# Stepwise changes to a minibinder against bacterial shikimate kinase

The starting design was a helical minibinder of 65 residues, set against bacterial shikimate kinase mainly through its first and third helices. Every structure and outcome described here was computed, and none was measured.

Target sequence: MNVVLVGYRGTGKSAVANRIARRLNLRKISLDDAIVRTAGKSIPEIVETDGWPAFRDLEESVVQRFTDQDGLVIDCGGGVIERDANHARLKQAGPVIWLTASVTTIARRIGSDTQRPSLTGAQSFVDEIADVLQRRNPRYQSVSDFEVCTDDATAAQVADAVVTWLVEAGHVPAS

Starting binder sequence: MSEFNRLYRQLYRAAKADDPEKAAAALEAMKEAVKKGGSSDEIEAVSYFEALGNFRKEDLDGSDD

Co-folded model of the target and the binder:
Amino acid sequence: MNVVLVGYRGTGKSAVANRIARRLNLRKISLDDAIVRTAGKSIPEIVETDGWPAFRDLEESVVQRFTDQDGLVIDCGGGVIERDANHARLKQAGPVIWLTASVTTIARRIGSDTQRPSLTGAQSFVDEIADVLQRRNPRYQSVSDFEVCTDDATAAQVADAVVTWLVEAGHVPAS
Amino acid sequence: MSEFNRLYRQLYRAAKADDPEKAAAALEAMKEAVKKGGSSDEIEAVSYFEALGNFRKEDLDGSDD
């Protein structure tokens, strides 16, 4: 089986993915890392040299490659849902989990992770996050089977909620 | 090439040249450009570079998620 995680940056997706992988004895894969390894370039460099369509083409190829496999927790980039071609592949790979957080929580986590806590209160930064989420949330919703908010939860608590749902939904045997 | 893509290249080249004033100027122009109707990718890119802050060449070396 695979477990697919979608959601914007700053929702704790990578940490939750690691915990689910350990709990279920699955291998965690980062699609953004796979894009970088395939291209031999960083994502900013891919965009600078080849543009956004080339980055999205690489993303599609990586999605296809790993969704054809089994035994994975697939940690998707925040924009994986931008191309409709990825929707069916993600849904066919396994249960899709949407990690959410409030705009304020996302801003705080990004500011903390980059050691720029003043961004948490910067209105233009908050507005940019809200704008991207407003555009992307319908697409996250359309592919997801389960939504979990991470605002006031540890990565362990979120992973526990996801595993509980996977058992209830019949994807994982009851222990 | 679009105005945003041209500014993105200016930012990237300024960061590679360790020119933080030029990189900051390019970022400010990118912020103005997305106010006129940027895509979600363009807005996310602005947000990403705001969070990086220093625009150093190691910031561009595949450490982004």

On binder helix 1, Tyr8, Arg9 and Tyr12 covered the target helix bearing Pro44, Glu45, Val47 and Glu48. On binder helix 3, Asp41 and Glu44 paired with target arginines, while Ile43 and Glu50 lay along the target stretch from Phe125 to Val132. Each step changed the reference, meaning the best design so far.

## 1. Ala51Ser, Gly53Ala, Asp64Ile

The backbone of binder Ala51 hydrogen-bonded to target Thr114, Gly53 grazed target Arg116, and Asp64 grazed target Ile43 and Pro44. Introducing the three changes greatly decreased predicted affinity, and the starting design remained the reference. The variant could not be placed reliably, so no contacts explained the loss.

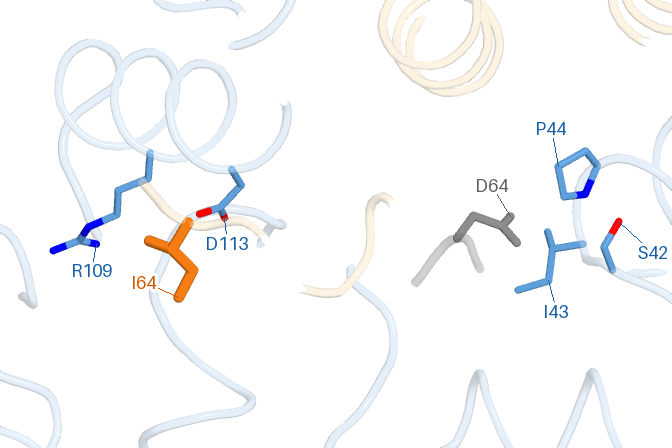
Asp64Ile, overlaid on the earlier pose near target Ser42, Ile43 and Pro44, with the old side chain gray, the new one orange and target residues blue. Here and below, any dashes link polar atoms that lie close in one sampled model; only those that persist from model to model count as bonds in the text.

## 2. Tyr8Leu, Asp41Tyr, Glu44Asp

Binder Tyr8 hydrogen-bonded to the backbone of target Pro44, Asp41 formed salt bridges with target Arg56 and Arg136, and Glu44 also paired with that Arg136. When these changes were applied, predicted binding fell sharply, and they were dropped. No dependable pose emerged. Removing a hydroxyl and a charge while shortening another acidic side chain may have disrupted too many polar contacts.

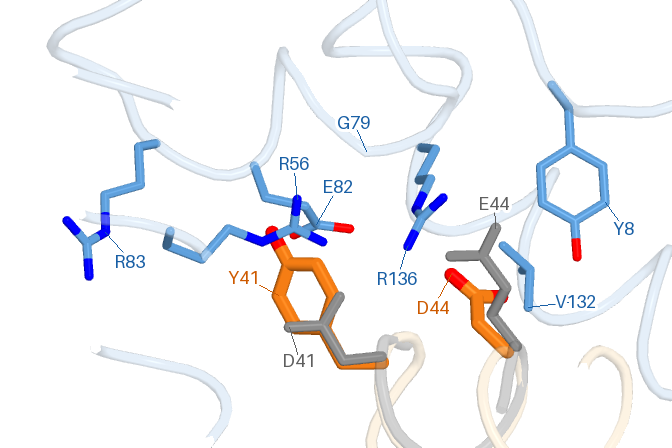
Asp41Tyr and Glu44Asp, overlaid on the earlier pose near target Tyr8, Arg56 and Arg136.

## 3. Tyr12Trp, Tyr48Phe, Gly53Asp

Binder Tyr12 rested on target Pro44, Glu45 and Glu48, Tyr48 met the same proline, and Gly53 brushed target Arg116. The mutant was expected to bind far less avidly than the reference and was set aside. Its placement was uncertain, leaving the cause unresolved.

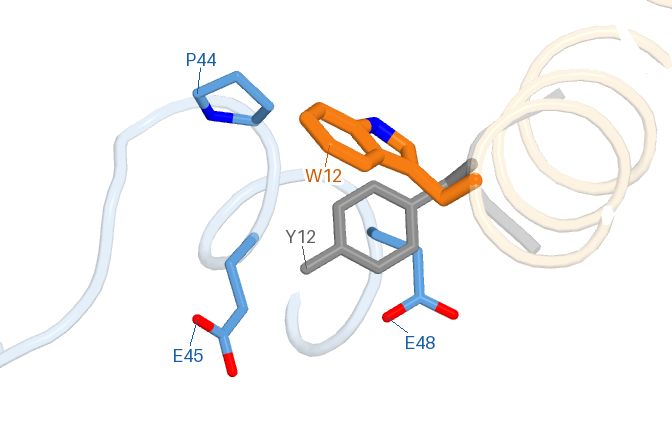
Tyr12Trp, overlaid on the earlier pose near target Pro44, Glu45 and Glu48.

## 4. Glu44Arg, Leu52Ile, Asn54Arg

Binder Glu44 lay against target Tyr8 and paired with target Arg136, while binder Leu52 and Asn54 skimmed target Arg116. Per the model, the changes probably lowered affinity by a wide margin, and the reference stood. No clear binding mode was found, but an arginine at position 44 would plausibly be repelled by the former salt-bridge partner.

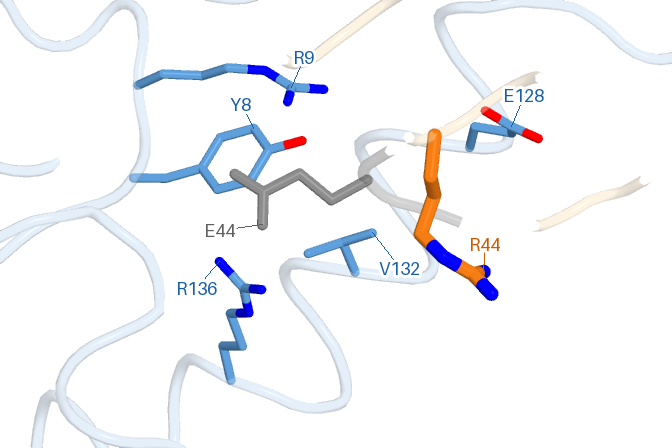
Glu44Arg, with target Tyr8, Arg9 and Arg136.

## 5. Glu44Leu, Val46Ala, Asn54Ala

Binder Glu44 bridged to target Arg136, whereas Val46 and Asn54 had only marginal contact with target Glu128 and Arg116, respectively. Introducing this set strongly decreased predicted affinity, and it was not kept. The pose was unresolved, although leucine's inability to pair with arginine offered a possible reason.

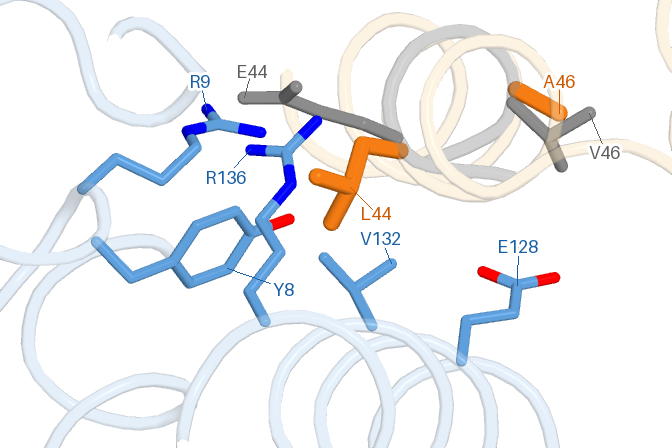
Glu44Leu and Val46Ala, overlaid on the earlier pose near target Tyr8, Glu128 and Arg136.

## 6. Asn5Gln, Ala51Ser, Asp61Lys

Binder Asn5 scarcely reached target Trp52, Ala51 bonded through its backbone to target Thr114, and Asp61 grazed target Ser42. With these changes applied, predicted binding went up greatly, and the variant became the reference.

Binder Gln5 hydrogen-bonded to the backbone of target Val47. Ser51 kept its backbone bond, added a hydrogen bond to target Arg9 and packed against target Phe125, while Lys61 remained peripheral. Binder Arg9 and Glu50 gained hydrogen bonds to the target's Thr49 backbone and Ser124, respectively. The longer amide and new hydroxyl probably reached additional partners, but Ala51Ser had also featured in step 1 and did not guarantee a gain.

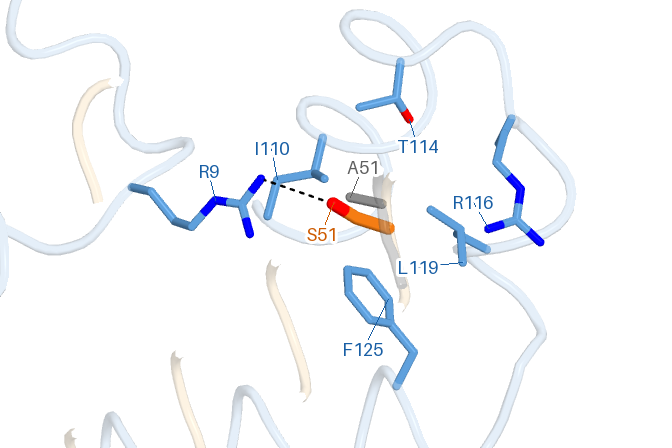
Ala51Ser, with target Arg9, Thr114 and Phe125.

## 7. Tyr48Leu, Lys61Asn, Asp65Asn

Binder Tyr48 brushed target Arg9, Lys61 brushed target Ser42 and Pro44, and Asp65 sat near the like charge of target Asp32. The mutant was expected to bind about as well as the reference, which was retained. Leu48 packed against target Arg9, and Asn65 only skimmed it. Binder Ser63 gained a hydrogen bond to target Asp33, but Ser51 lost its bond to target Arg9, so gains and losses may have cancelled.

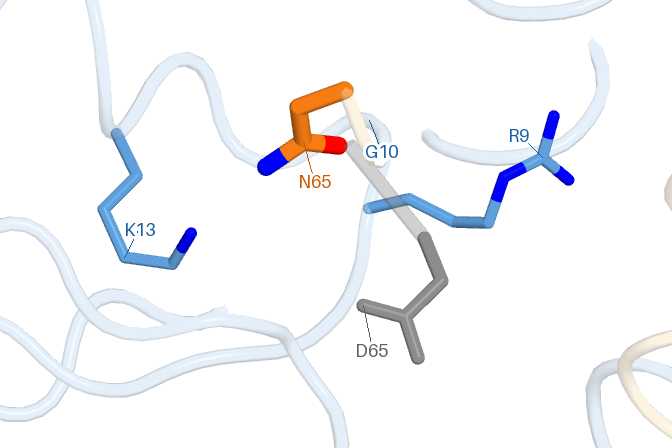
Asp65Asn near target Arg9, Gly10 and Lys13, with the old binder overlaid on the new pose.

## 8. Ser47Val, Asp64Ile, Asp65Asn

Binder Ser47 loosely faced a target patch including Phe125, Glu128 and Ile129. Binder Asp64 had no stable partner, and Asp65 still lay near target Asp32. Per the model, the changes probably boosted affinity, and all were carried forward.

Binder Val47 packed into that patch, and Ile64 settled on target Pro44, Val47 and Trp52. Asn65 hydrogen-bonded to target Asp32, Arg56, Glu59 and Arg136 and to the target backbone at Gly78 and Gly79. Binder Glu44 lost its bridge to target Arg136 but bonded to target Tyr8. Neither tail change had brought a gain in its earlier combination, suggesting that a nonpolar anchor and a neutral amide worked together.

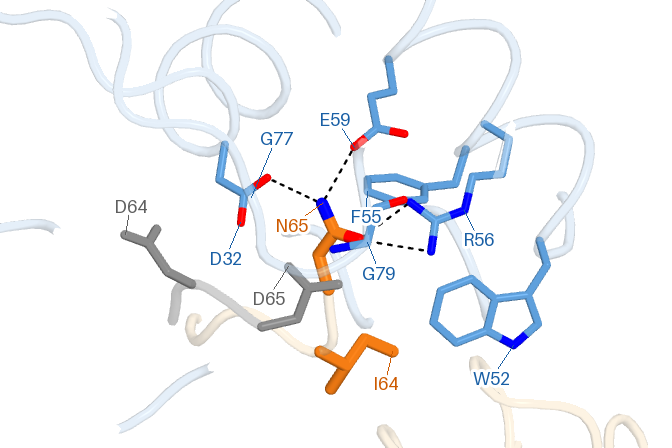
Asp65Asn and Asp64Ile, with target Asp32, Trp52, Arg56, Glu59 and Gly79.

## 9. Arg13Met, Glu44Leu, Leu52Ile

Binder Arg13 formed a salt bridge with target Glu48, Glu44 engaged target Tyr8 and Arg9, and Leu52 grazed target Arg116. Introducing the changes decreased predicted affinity, and they were discarded. Met13 hardly reached target Glu48, and Ile52 stayed marginal. Leu44 packed against target Tyr8 and Val132, which apparently did not repay the lost salt bridges and hydrogen bonding.

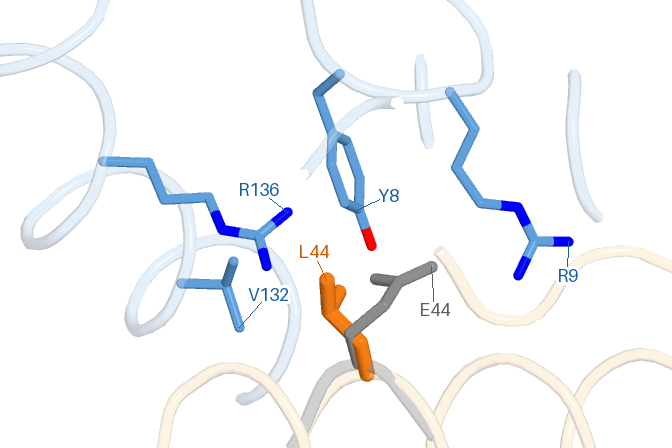
Glu44Leu, with target Tyr8, Arg9 and Val132.

## 10. Asp41Glu, Ala45Lys, Leu60Ile

Binder Asp41 lay on target Trp52 and paired with target Arg56 and Arg136. Ala45 brushed the same tryptophan, and the Leu60 backbone bonded to target Ser42. When the changes were applied, predicted binding went down steeply, and the reference held.

Glu41 kept the bridge to target Arg56 but lost target Trp52 and Arg136. Lys45 packed against the tryptophan, and Ile60 preserved the backbone bond. The longer acid may have fitted poorly, and the lysine added positive charge near target arginines.

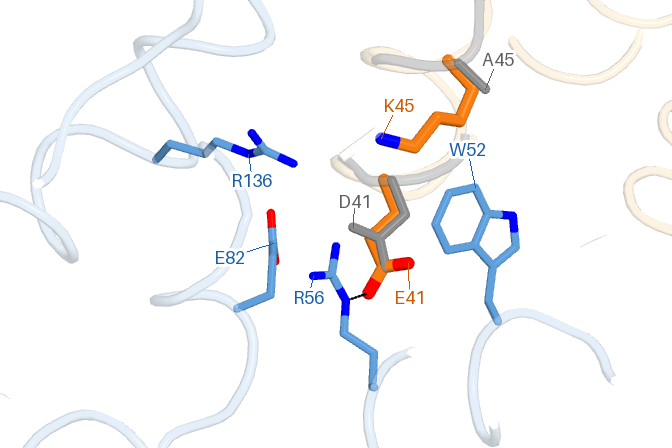
Asp41Glu and Ala45Lys, with target Trp52, Arg56, Glu82 and Arg136.

## 11. Asp41Glu, Tyr48Phe, Glu50Pro

Binder Asp41 engaged target Trp52, Arg56 and Arg136, and Tyr48 grazed target Arg9. Glu50 rested on target Phe125 and bonded through its backbone to target Arg116. The mutant was expected to bind much less avidly than the reference and was dropped.

The pose shifted. Glu41 again missed target Arg136, and Pro50 made no lasting contact, although Phe48 packed against target Tyr8, Arg9 and Ile110. Proline may have distorted helix 3, compounding a poorer fit at position 41.

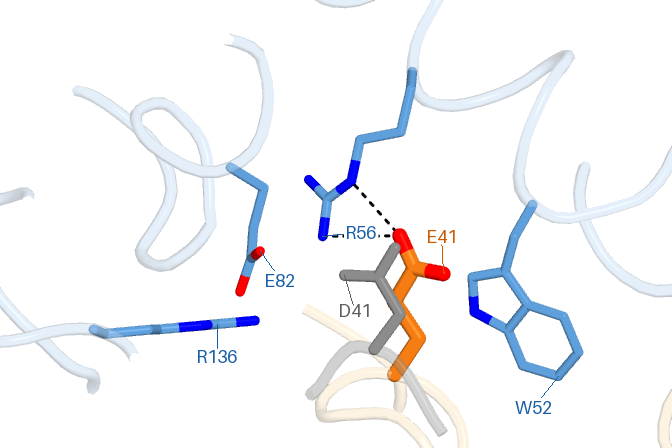
Asp41Glu, with target Trp52, Arg56, Glu82 and Arg136.

## 12. Ile43Leu, Glu44Gln, Ala45Ser

Binder Ile43 lay against target Glu128, Asp131, Val132 and Arg135. Glu44 bonded to target Tyr8 and paired with target Arg9, while Ala45 skimmed target Trp52. Per the model, these changes probably raised affinity, and the variant became the reference.

Leu43 kept its predecessor's contacts except target Arg135. Gln44 retained the hydrogen bond without the salt bridge, and Ser45 gained a hydrogen bond to target Trp52. Binder Gln5 also reached the backbone of target Glu48, although Asp41 lost its bridge to target Arg136. Neutral hydrogen-bonding groups seemed to suit these aromatic neighbours, but no single change could be credited.

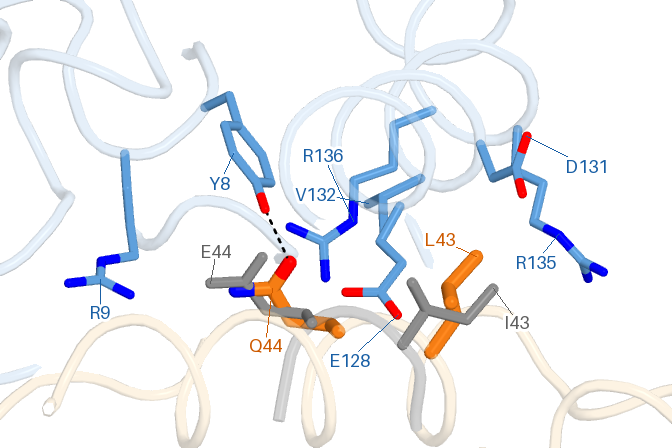
Ile43Leu and Glu44Gln, with target Tyr8, Arg9, Glu128, Asp131 and Val132.

## 13. Val47Ser, Glu50Asp, Leu52Ile

Binder Val47 sat on target Phe125, Glu128 and Ile129, Glu50 met the same phenylalanine, and Leu52 brushed target Ser112. Introducing the changes left predicted affinity essentially unchanged, and the reference was kept. Ser47 and Ile52 made only light contact, while Asp50 lay against target Glu128 and bonded through its backbone to target Arg116. Either the valine's packing mattered little or the new contacts compensated for it.

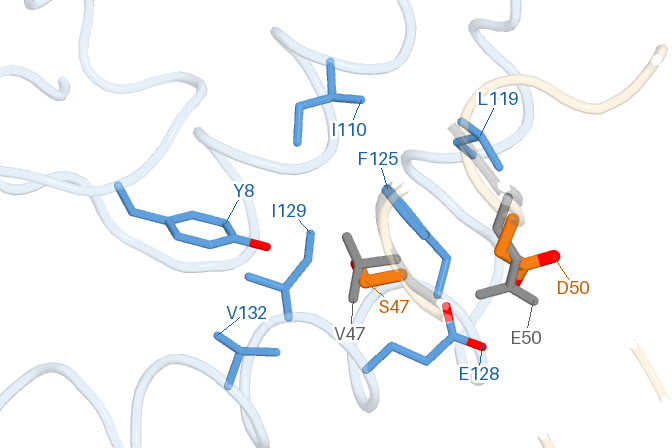
Glu50Asp and Val47Ser, with target Phe125, Glu128 and Ile129.

## 14. Arg9Glu, Gln44Glu, Lys61Met

Binder Arg9 hydrogen-bonded to the backbone of target Glu48, Gln44 bonded to target Tyr8, and Lys61 grazed target Ser42. With this set applied, predicted binding went down, and it was not adopted. Glu9 lost the backbone bond and placed a negative charge beside target Glu48. That probably outweighed any benefit from Glu44 pairing with target Arg9 or Met61 resting on target Ser42.

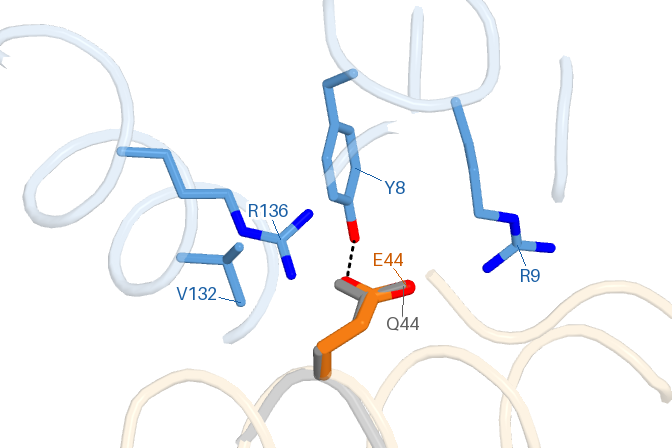
Gln44Glu, with target Tyr8, Arg9 and Arg136.

## 15. Phe4Val, Tyr12Lys, Val47Tyr

Binder Phe4 skimmed target Trp52, and Tyr12 covered target Pro44, Glu45 and Glu48. Binder Val47 lay against target Phe125, Glu128 and Ile129. The mutant was expected to bind far less avidly than the reference and was discarded. It had no reliable placement, so crowding by Tyr47 and loss of the ring at position 12 remained conjectures.

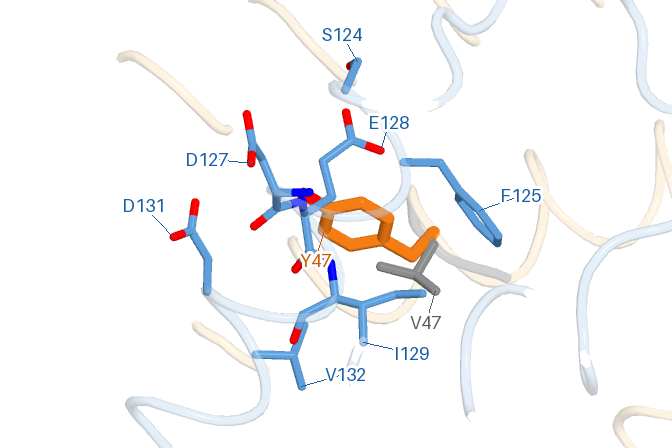
Val47Tyr, overlaid on the earlier pose near target Phe125, Glu128 and Ile129.

## 16. Arg13His, Ala24Ile, Gln44Arg

Binder Arg13 paired with target Glu48, Ala24 had no consistent target contact, and Gln44 bonded to target Tyr8. Per the model, the changes probably lowered affinity severely, and the reference stood. The pose was undetermined. As in step 4, an arginine at position 44 may have been repelled by target Arg9 and Arg136.

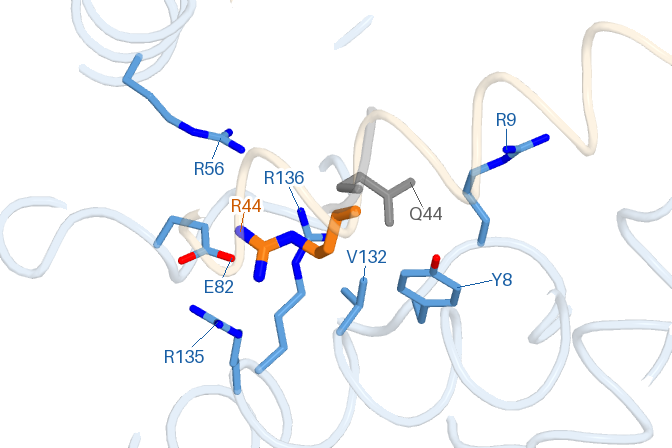
Gln44Arg, overlaid on the earlier pose near target Tyr8, Arg9 and Arg136.

## 17. Tyr12Trp, Ala24Val, Leu60Gln

Binder Tyr12 lay over target Pro44, Glu45 and Glu48, Ala24 lacked a regular partner, and the Leu60 backbone bonded to target Ser42. Introducing the changes decreased predicted affinity, and none was retained. Trp12 covered the same residues as tyrosine, and Val24 reached target Leu119. However, Gln60 disengaged and binder Arg13 lost its bridge to target Glu48, which may together explain the decline.

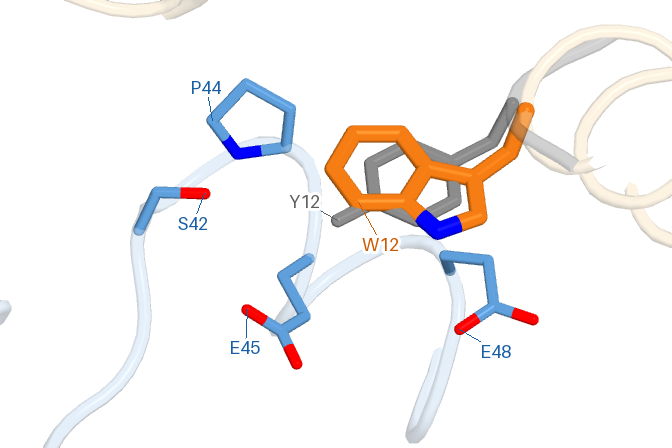
Tyr12Trp, with target Ser42, Pro44, Glu45 and Glu48.

## 18. Phe4Gly, Gln5Thr, Val47Pro

Binder Phe4 brushed target Trp52, and Gln5 bonded to the target backbone at Val47 and Glu48. The binder's own Val47 rested on target Phe125, Glu128 and Ile129. When the changes were applied, predicted binding dropped markedly, and the reference was retained. No trustworthy pose was obtained. Glycine and proline both disfavor helices and may have destabilized the two that carried the interface.

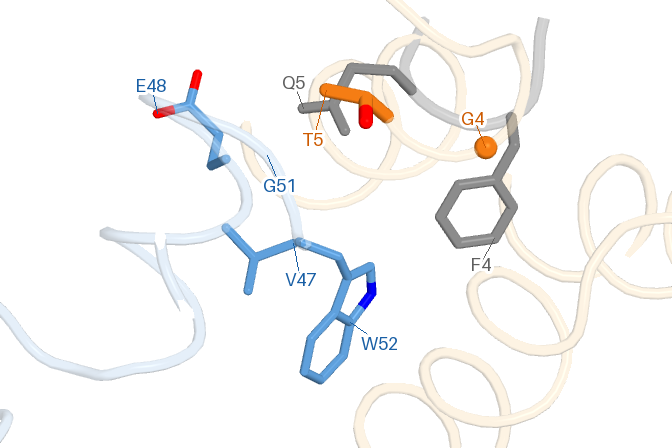
Gln5Thr and Phe4Gly, overlaid on the earlier pose near target Val47, Glu48 and Trp52.

## The final design and what the predictions favored

The best design was that of step 12, predicted to bind far better than the start and with a confidently modelled interface. It carried Asn5Gln, Ile43Leu, Glu44Gln, Ala45Ser, Ser47Val, Ala51Ser, Asp61Lys, Asp64Ile and Asp65Asn.

Final binder sequence: MSEFQRLYRQLYRAAKADDPEKAAAALEAMKEAVKKGGSSDELQSVVYFESLGNFRKEDLKGSIN

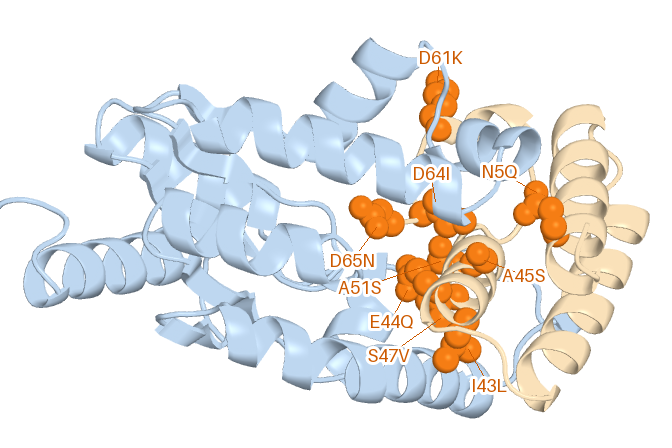
The final complex, with the target pale blue, the binder pale orange and side chains that differ from the start as orange spheres.

Because changes came in groups, preferences at single positions remained inferences. On binder helix 1, the predictions favored tyrosines at 8 and 12 to cover the target from Pro44 to Glu48, glutamine at 5 to reach its backbone, and arginines at 9 and 13 beside target Glu48.

On binder helix 3, they favored a short acid at 41 for target Arg56, an aliphatic residue at 43 for target Val132 and a neutral amide at 44 for target Tyr8. Serines at 45 and 51 supplied hydrogen bonds to target Trp52 and Arg9, and position 47 accepted valine or serine. At the binder's tail, the predictions favored nonpolar Ile64 against target Pro44 and Trp52, together with Asn65 bonding among target Asp32, Arg56, Glu59 and Gly79.

The predictions disfavored combinations that put an acid at binder position 9, a larger residue at 41, arginine or leucine at 44, a bulky ring at 47, or glycine or proline within the contacting helices.